Researcher: Two sequences to start. The target is the ABC transporter domain of MglA, the galactose/methyl galactoside import ATP-binding protein of Shigella flexneri: VILEVRNLTSLRQPSIRDVSFDLHKGEILGIAGLVGAKRTDIVETLFGIREKSAGTITLHGKQINNHNANEAINHGFALVTEERRSTGIYAYLDIGFNSLISNIRNYKNKVGLLDNSRMKSDTQWVIDSMRVKTPGHRTQIGSLSGGNQQKVIIGRWLLTQPEILMLDEPTRGIDVGAKFEIYQLIAELAKKGKGIIIISSEMPELLGITDRILVMSNGLVSGIVDTKTTTQNEILRLASLHL
The binder is a 68-residue minibinder, and this is the first working design: GREEYIETLAKFLKKEAEERGVPLTDEELDSIAKEILALYMRAFAVTEVTEEELEEVAEMYMSWKFGN

Here is the predicted structure of the unmutated complex.
Amino acid sequence: VILEVRNLTSLRQPSIRDVSFDLHKGEILGIAGLVGAKRTDIVETLFGIREKSAGTITLHGKQINNHNANEAINHGFALVTEERRSTGIYAYLDIGFNSLISNIRNYKNKVGLLDNSRMKSDTQWVIDSMRVKTPGHRTQIGSLSGGNQQKVIIGRWLLTQPEILMLDEPTRGIDVGAKFEIYQLIAELAKKGKGIIIISSEMPELLGITDRILVMSNGLVSGIVDTKTTTQNEILRLASLHL
Amino acid sequence: GREEYIETLAKFLKKEAEERGVPLTDEELDSIAKEILALYMRAFAVTEVTEEELEEVAEMYMSWKFGN
């Protein structure tokens, strides 16, 4: 167990209440639920962008607090949001800038100057490691396919070297072939020992790539099931439990 | 709010452009600021940013795009 969450409750309601779960090293935990179940609120609260009023977060046996995104990043958390819905209109943002933004504070050297050589090498690392199909790092992000845009975003967060990678609807709006590539990347990251949380509204995705599924209903955990032994009907039953 | 953030970010970008000798119009600076802010807020899932954060991201963009 690398992450223990106990009785996590968001300050502003309606939202999550009394959420408890464990995450193991190299595990992929899915989060399922119907509209209004508050699935995203869990990861926002963990990342410190939604304030908690109660509960504990324990990382490697040590209790931590994430009061903002910077603290979460420093503790080894990364959150990939549903960002792609807006990325197609950027005229001035290239792959490099999009990739580097999560790690912005780490590109200054000891005298406070930006390290362009490191920024270039990190951008190239994202392109290579995520297998982004692009003519180069200066390509406008909006000109890439949705799948390649998503790979850039995932790579962006990997530059912070997270132990806990949280992905909110990571394949929504992506064609089937590109979804498979993203699933392979997620599986590879889990094999390297990262703890992975995936929020998805697509049942085949949850059943196909996760080890366990935490089912939310109306801000509460309805149950945590083993993906190998559960059924779609059981997940839907749990998703309706607190309605 | 958001409009105030855009104005502040555009001012930082303008300062960076002047220091680097890069000819950008006020319209271009405003457009760049809007996109950077949208990306920043979306990536970190936040609705509020500090002036220091805006200054940092402006410096990073200009350094990446036009070099040190």
Where do the two meet?

Modeller: Mostly along the binder's second and third helices. On the target, the site runs from Glu83 through the loop at Tyr90 to Asp94, along the helix holding Phe97 and Ile101, and on to Arg105, Lys108, Asn116 and Arg138. The binder's Trp64 makes the widest set of contacts, and its Leu39 sits against target Tyr90, Leu93, Phe97, Asn98 and Ile101. Both the structures and the binding outcomes here are computed, not measured, so every effect is a prediction.

Researcher: First candidate: lysine in place of Glu35, histidine in place of Ala45 and serine in place of Met60. Affinity-enhancing, affinity-reducing or neutral?

Modeller: Affinity-reducing, by a large predicted margin, so the working design stays. Glu35, on helix 2, packs along target Tyr90 to Leu93 and bonds to the backbone of Ala91 and Tyr92. Ala45 touches target Ile49, and Met60, on helix 3, covers Phe97, Leu100, Ile104, Tyr107 and Met119. The model places none of the new side chains reliably. Lysine reverses a charge and serine gives up greasy bulk, either of which could plausibly hurt, but the three swaps can't be separated.

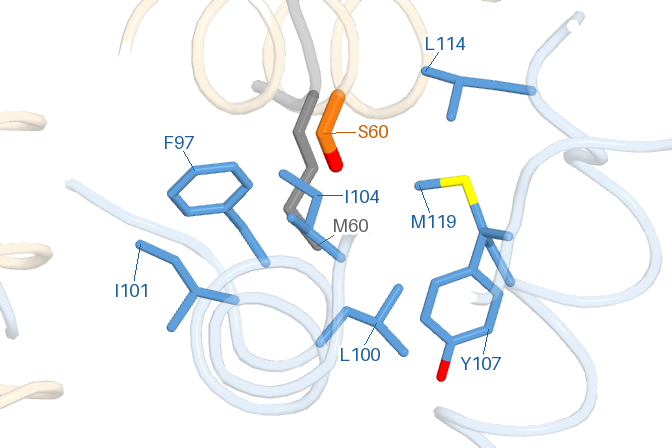
Serine in place of Met60, with the old side chain in gray, the new one in orange and target residues including Phe97, Leu100, Ile104 and Met119 in blue. Dashes in these pictures mark polar contacts in a single prediction; the text counts only contacts that most of the models share.

Researcher: Next, glycine in place of Ala38 and glutamine in place of Arg42, both on helix 2. Do we lose affinity?

Modeller: No, we are predicted to gain it, and clearly. Both swaps are carried forward. Position 38 only grazes target Tyr90, before and after. Arg42 bonds to the backbone of target Glu82 and lies against Glu83; Gln42 keeps to Glu83 and bonds to Ser86 instead. Glutamine is uncharged but still polar enough to hydrogen-bond, which may suit this edge. The contacts don't show how much either swap contributes.

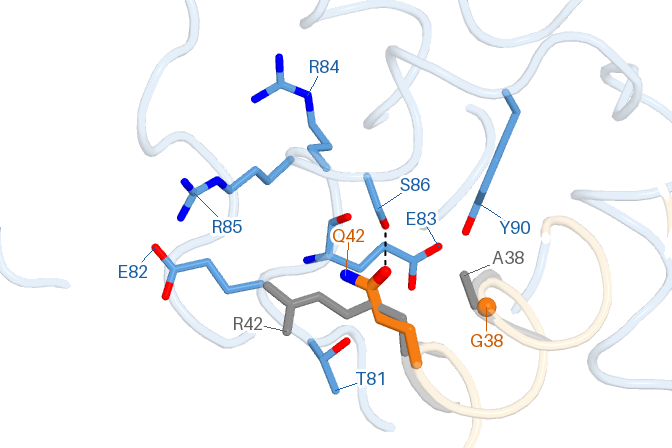
Glutamine in place of Arg42 and glycine in place of Ala38, near target Glu82, Glu83, Ser86 and Tyr90.

Researcher: Now threonine in place of Glu35 and methionine in place of Glu56. Is binding predicted to strengthen or weaken?

Modeller: It is predicted to weaken, severely, and the working design stands. Glu35 has its contacts along target Tyr90 to Leu93, while Glu56, on helix 3, forms a salt bridge with target Arg105. The new residues have no dependable placement. Uncharged methionine can't form that salt bridge, and threonine is shorter than glutamate, so both swaps are suspects and neither is proven.

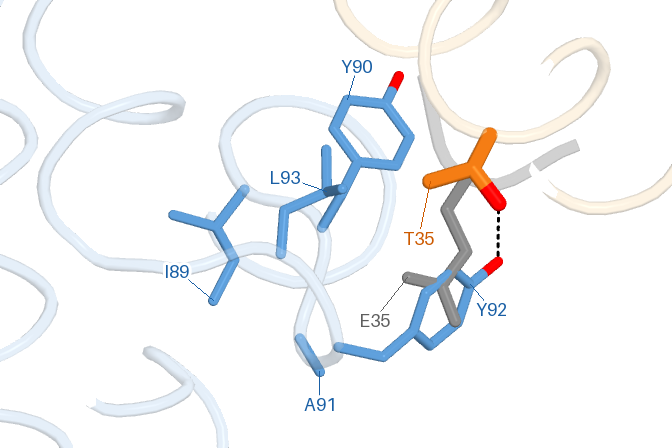
Threonine in place of Glu35, near target Ile89, Tyr90, Ala91, Tyr92 and Leu93.

Researcher: Take position 35 alone, then: glutamine in place of Glu35. Does it hurt or help?

Modeller: It hurts, by a plain but not drastic predicted margin, so Glu35 stays. Gln35 keeps the packing and both bonds to the backbone of target Ala91 and Tyr92, and even reaches Ile89. Elsewhere, the binder's Leu39 loses a backbone bond to target Tyr90, and its Val57 comes away from Phe97. The lost negative charge may matter, but no positively charged target residue is seen touching it, so the contacts explain this only in part.

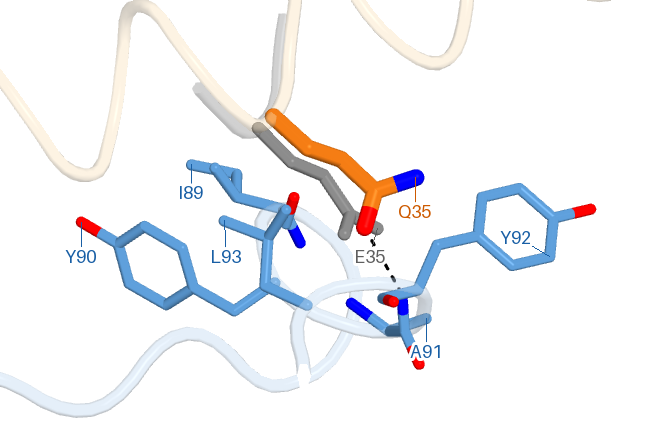
Glutamine in place of Glu35, near target Ile89, Tyr90, Ala91, Tyr92 and Leu93.

Researcher: Arginine in place of Glu28 and lysine in place of Ser63. How do you classify that candidate?

Modeller: Affinity-reducing, with a large predicted drop; neither swap is kept. Glu28, on helix 2, grazes target Tyr92, and Arg28 packs against it more fully. Ser63, on helix 3, touches target Leu114 and bonds to Asn116; Lys63 keeps only Leu114. The binder's Asn68 also loses its bond to the backbone of Leu114. A long, charged side chain may suit position 63 less well than a small one, though Arg28 could share the blame.

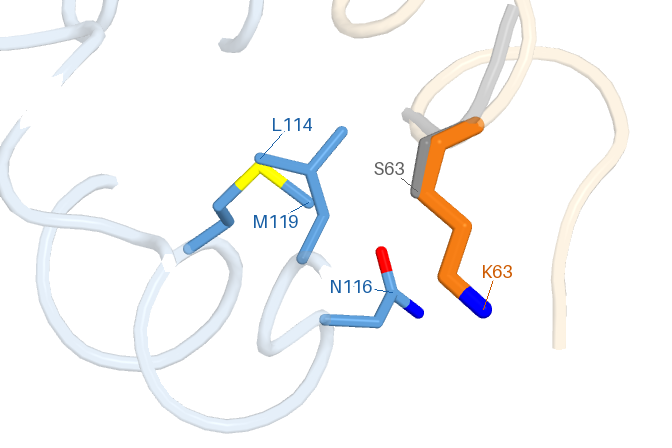
Lysine in place of Ser63, near target Leu114, Asn116 and Met119.

Researcher: Isoleucine in place of Glu35, glutamine in place of Leu39 and tryptophan in place of Ala45. Do we lose affinity?

Modeller: Yes, a great deal by prediction, and the working design is unchanged. Glu35 gives up its polar contacts with the target's Tyr90 loop, Leu39 its place among Leu93, Phe97 and Ile101, and Ala45 its small contact with Ile49. None of the replacements is placed reliably. Isoleucine can't make side-chain hydrogen bonds, and glutamine puts polarity among greasy neighbours; either could be costly, but the swaps come as a set.

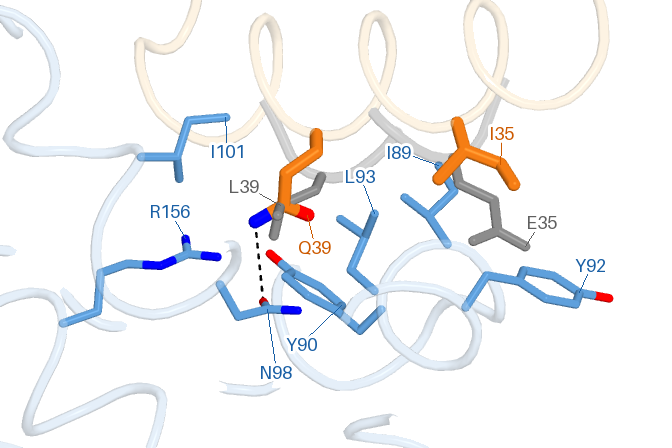
Glutamine in place of Leu39 and isoleucine in place of Glu35, near target Tyr90, Tyr92, Leu93, Asn98 and Ile101.

Researcher: Something greasier: methionine in place of Glu35 and isoleucine in place of Leu39. Stronger or weaker?

Modeller: Much weaker, the model predicts, so both original residues remain. Met35 still packs on target Tyr92 and Leu93 but loses the bonds to the backbone of Ala91 and Tyr92. Ile39 keeps most of leucine's neighbours but not Phe97, and its backbone bond to Tyr90 goes. The binder's Tyr61 also drops its bond to the backbone of Tyr92. Methionine's inability to replace glutamate's hydrogen bonds is a likely part of the cost; the share due to Ile39 is unknown.

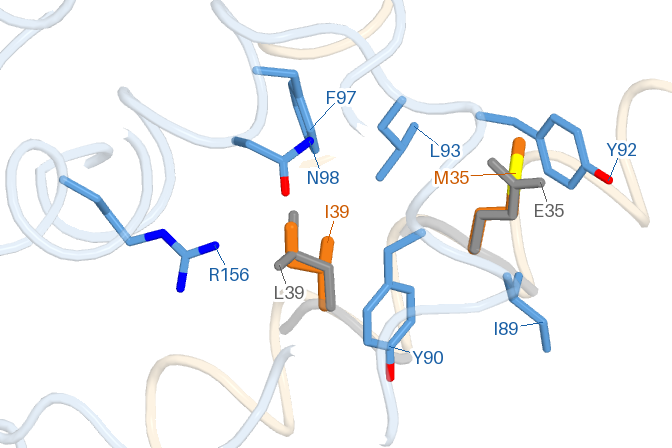
Isoleucine in place of Leu39 and methionine in place of Glu35, near target Tyr90, Tyr92, Leu93, Phe97 and Asn98.

Researcher: A single swap at the end of helix 2: valine in place of Ala43. Does it hurt or help?

Modeller: It helps, by a clear predicted margin, and Val43 joins the working design. Ala43 only skims target Glu83, Arg156 and Trp157. Val43 packs on Ile101, Ser102, Arg156 and Trp157, and the binder's Asn68 gains a bond to target Asn116. As this swap stands alone, the gain belongs to it, probably because the larger greasy side chain fills space that alanine leaves open.

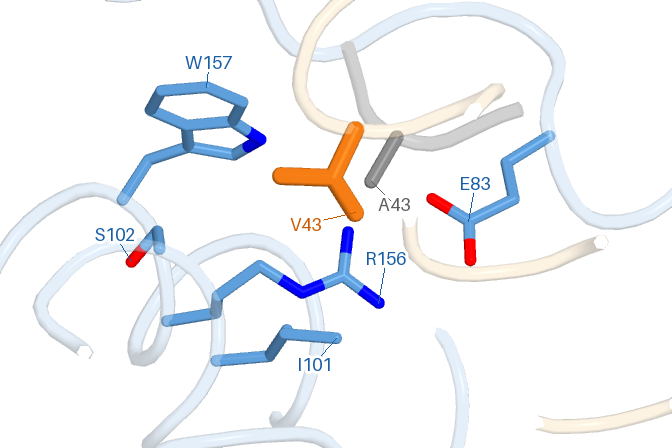
Valine in place of Ala43, near target Glu83, Ile101, Ser102, Arg156 and Trp157.

Researcher: Three together: valine in place of Ile36, leucine in place of Met60 and glycine in place of Ser63. How do you classify this one?

Modeller: Affinity-enhancing, a clear gain by prediction, and all three go forward. Val36 still packs on target Phe97. Leu60 holds Phe97 and Ile104 but gives up Met60's contacts with Leu100, Ile101, Tyr107 and Met119. Gly63 loses the bond to Asn116 and merely brushes its surroundings. Meanwhile the binder's Gln42 gains bonds to target Glu83 and Thr87, while Ser31 and Ile32 leave Tyr92 and Glu35 loses its bond to the Ala91 backbone. With contacts lost as well as gained, the interface doesn't really explain the improvement, and no single swap can claim it.

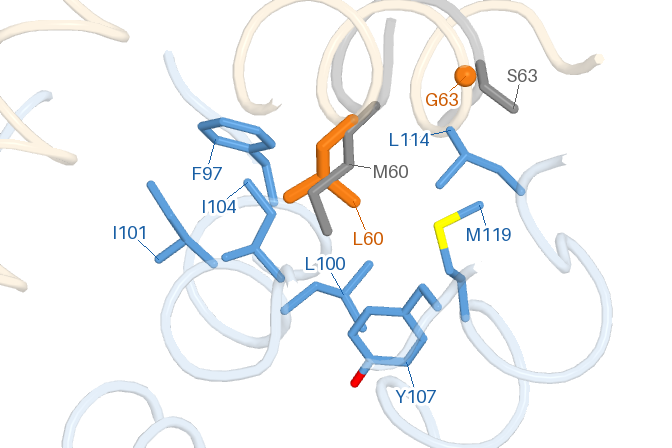
Leucine in place of Met60 and glycine in place of Ser63, near target Phe97, Leu100, Ile104, Leu114 and Asn116.

Researcher: Isoleucine in place of Glu35, tryptophan in place of Phe44 and tryptophan in place of Asn68. Do we lose affinity?

Modeller: Yes, heavily, according to the predictions, and the working design holds. Ile35 loses the bond to the Tyr92 backbone. Trp44 bonds to the backbone of target Ile101 and reaches Asn70, but no longer packs on Ile101 or Ile104. Trp68 gives up a bond to the Leu114 backbone for packing on Asn116, Lys120, His137 and Arg138. Gln42 also loses its bonds to Glu83 and Thr87. Added aromatic surface evidently doesn't make up for the losses, though which swap does most harm is unclear.

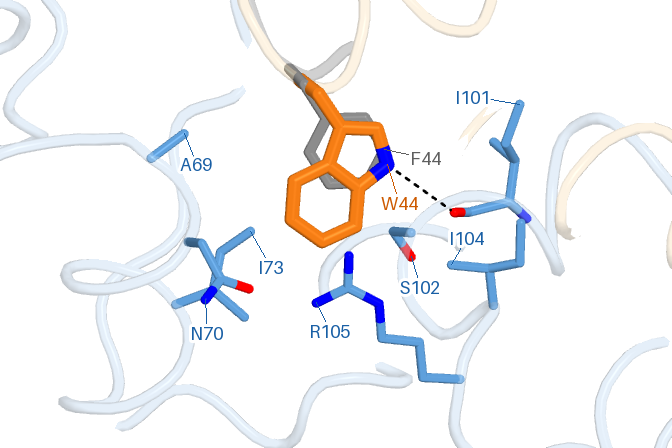
Tryptophan in place of Phe44, near target Asn70, Ile73, Ile101, Ser102 and Ile104.

Researcher: Tryptophan in place of Gly63 and histidine in place of Gly67, near the end of the binder. Stronger or weaker?

Modeller: Far weaker by prediction; both glycines stay. The new residues do make contacts: Trp63 packs on target Leu114, Asn116 and Met119 and bonds to Asn116, while His67 bonds to Arg138. But the binder's Glu56 loses its salt bridge with Arg105, and Trp64 loses its packing on Asp94 and Arg138. Tryptophan's bulk at 63 may disturb these neighbours, though His67 can't be ruled out.

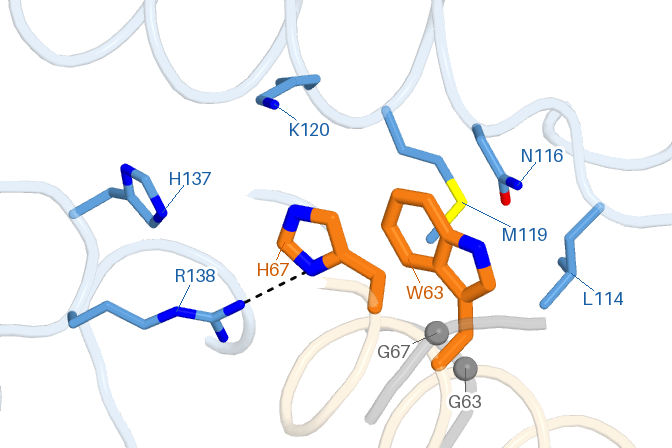
Tryptophan in place of Gly63 and histidine in place of Gly67, near target Leu114, Asn116, Met119, His137 and Arg138.

Researcher: Back to helix 2: glutamine in place of Leu39 and asparagine in place of Gln42. Hurt or help?

Modeller: It hurts, plainly though not drastically, in the predictions. Neither swap is kept. Gln39 bonds to target Glu83 and Asn98 but leaves Phe97, and Asn42 keeps a bond to Glu83 while losing Thr87. The binder's Ser31 and Ile32 return to Tyr92, without rescuing the candidate. Polar glutamine is probably a poor match for the greasy side of this pocket, and the shorter asparagine may add to the loss.

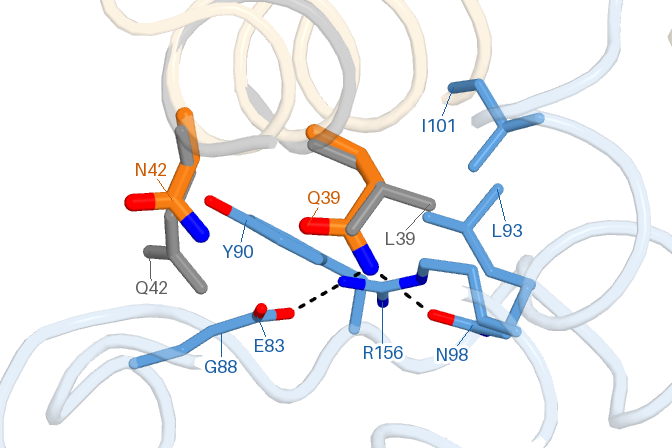
Glutamine in place of Leu39 and asparagine in place of Gln42, near target Glu83, Tyr90, Leu93, Asn98 and Ile101.

Researcher: One swap, on helix 2: tryptophan in place of Val36. How do you classify it?

Modeller: Affinity-reducing, and the predicted loss is large, so valine stays. Trp36 still packs on target Phe97, and Glu35 regains its bond to the Ala91 backbone. However, Glu35 comes off Leu93, and Leu39 comes off Tyr90 and Asn98. This swap is alone, so the loss is its own; the likely reason is size, with the large ring system displacing better-placed neighbours.

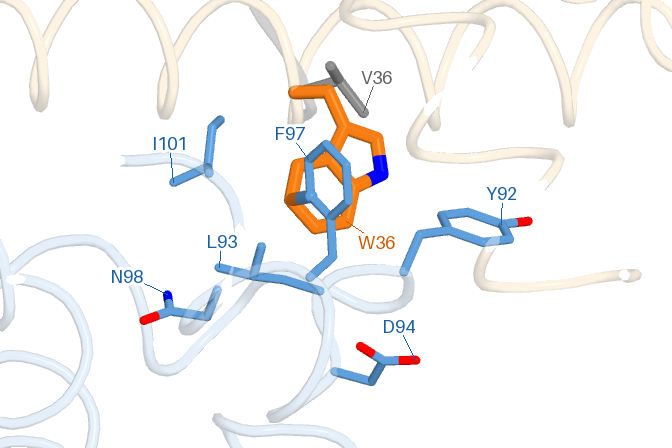
Tryptophan in place of Val36, near target Tyr92, Leu93, Phe97, Asn98 and Ile101.

Researcher: Serine in place of Ala45 and serine in place of Asn68, both in loops. Do we lose affinity?

Modeller: No, predicted affinity is about the same, and the working design is left as it is. Ser45 touches target Ile49 just as alanine does. Asn68's side chain loses its bond to the Leu114 backbone, while the backbone of Ser68 bonds to Lys120. Two small swaps at the rim appear to cost little as a pair.

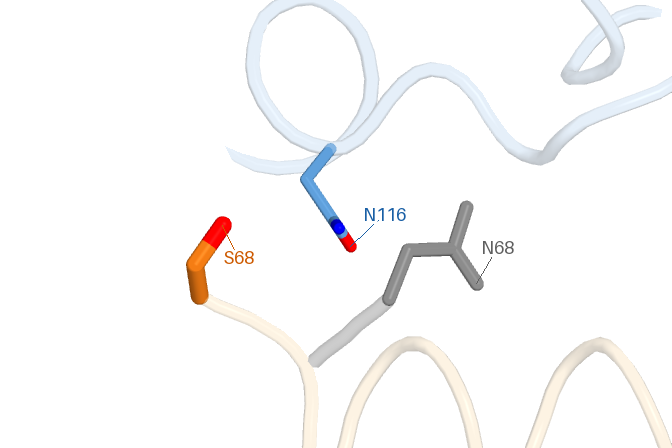
Serine in place of Asn68, with the old binder laid onto the new pose, near target Asn116.

Researcher: Asparagine in place of Arg2, on helix 1. Stronger or weaker?

Modeller: Neither; predicted binding hardly moves, and Arg2 stays. It only brushes target Tyr90, and Asn2 has no steady contact at all. With so little touching beforehand, there is little to lose.

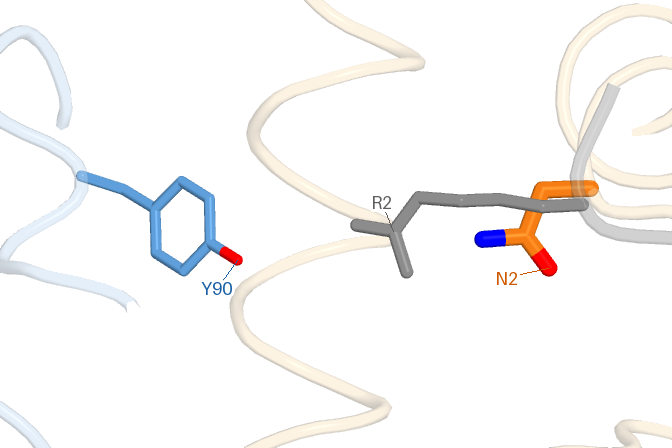
Asparagine in place of Arg2, near target Tyr90.

Researcher: Aspartate in place of Glu35, asparagine in place of Leu39 and leucine in place of Trp64. Hurt or help?

Modeller: It hurts badly, by prediction, and all three originals remain. Trp64 bonds to target Asp94 and packs from Gly96 and Phe97 across to Lys120, Thr123, His137 and Arg138; Leu64 keeps only Phe97, Leu100 and Met119. Asp35 loses the bond to the Tyr92 backbone, and Asn39 loses Asn98 and Ile101. Leucine is smaller and can't hydrogen-bond through its side chain, so position 64 probably contributes, but the other swaps may too.

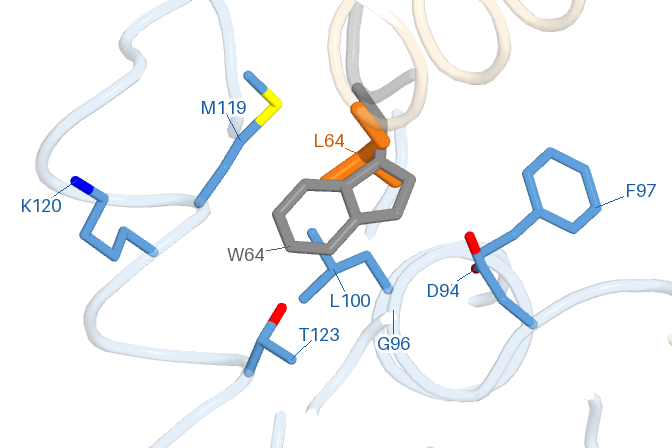
Leucine in place of Trp64, near target Asp94, Phe97, Leu100, Met119, Lys120 and Thr123.

Researcher: Valine in place of Ile6, on helix 1. How do you classify that?

Modeller: Neutral, by prediction, so isoleucine stays. Neither residue has a steady contact with the target, and the two side chains are similar in size and greasiness.

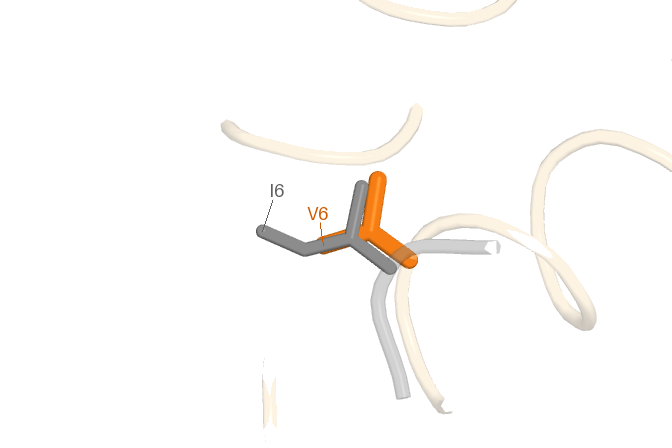
Valine in place of Ile6, with no target residue close enough to be drawn.

Researcher: And glutamate in place of Leu39, tryptophan in place of Val57 and tryptophan in place of Gly63. Do we lose affinity?

Modeller: Yes, and the predicted loss is large; the working design stands. Leu39 has its greasy pocket, Val57 packs on target Phe97 and Ile104, and Gly63 barely meets Leu114, Asn116 and Met119. None of the three new side chains is placed reliably. A charge among greasy neighbours at 39 is a likely problem, as is added bulk at 57 and 63, but the candidate can't apportion the damage.

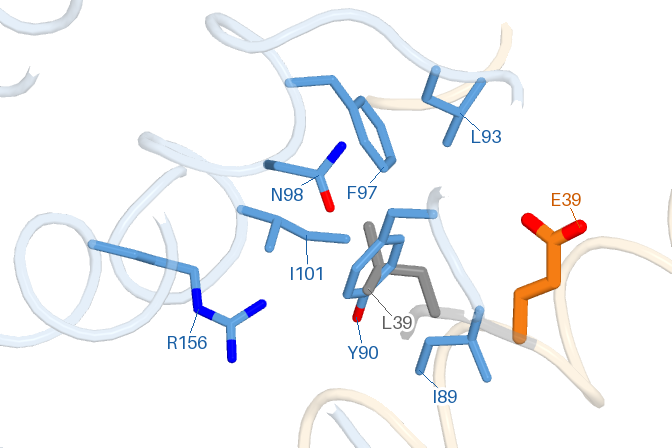
Glutamate in place of Leu39, near target Tyr90, Leu93, Phe97, Asn98 and Ile101.

Researcher: So which design is best overall?

Modeller: The one carrying Val36, Gly38, Gln42, Val43, Leu60 and Gly63, predicted to bind far better than the starting binder: GREEYIETLAKFLKKEAEERGVPLTDEELDSIAKEVLGLYMQVFAVTEVTEEELEEVAELYMGWKFGN

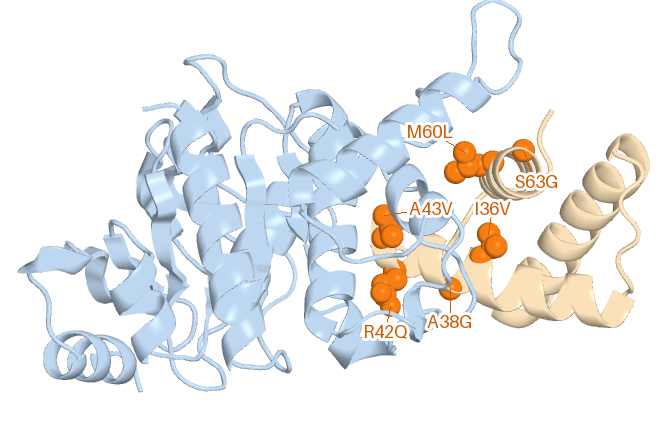
The whole final complex, with the target in pale blue, the binder in pale orange and the side chains that differ from the start as orange spheres.

Researcher: What does this target want from a binder?

Modeller: The predictions favor a greasy core with polar contacts around it. Position 39 wants leucine, set among target Tyr90, Leu93, Phe97 and Ile101; every candidate that replaces it does worse, though always alongside other swaps. Position 43 wants a modest greasy side chain, and valine's gain there is isolated. Position 36 accepts valine against Phe97, but tryptophan alone is badly unfavorable.

Glutamate is favored at 35, beside the Tyr90 to Leu93 loop. Even glutamine alone costs something, and all the other replacements appear in losing combinations. Glutamine at 42 sits well near Glu83 and Thr87. Keep tryptophan at 64, the broadest contact, though its one replacement is tested only in company. Acids at 56 and 59 pair with target Arg105 and Lys108, a sensible match of charge, but 59 is never varied and 56 only in combination.

Keep 63 small: glycine is in the best design, while lysine and tryptophan appear only in candidates that fare far worse. Leucine serves at 60, although its own share of the gain is unknown. Positions 2 and 6 look tolerant of the mild swaps tried, as do 45 and 68 when both become serine. Above all, avoid judging a swap by how many contacts it adds: several bulky residues gain contacts here, yet their candidates are still predicted to bind much worse.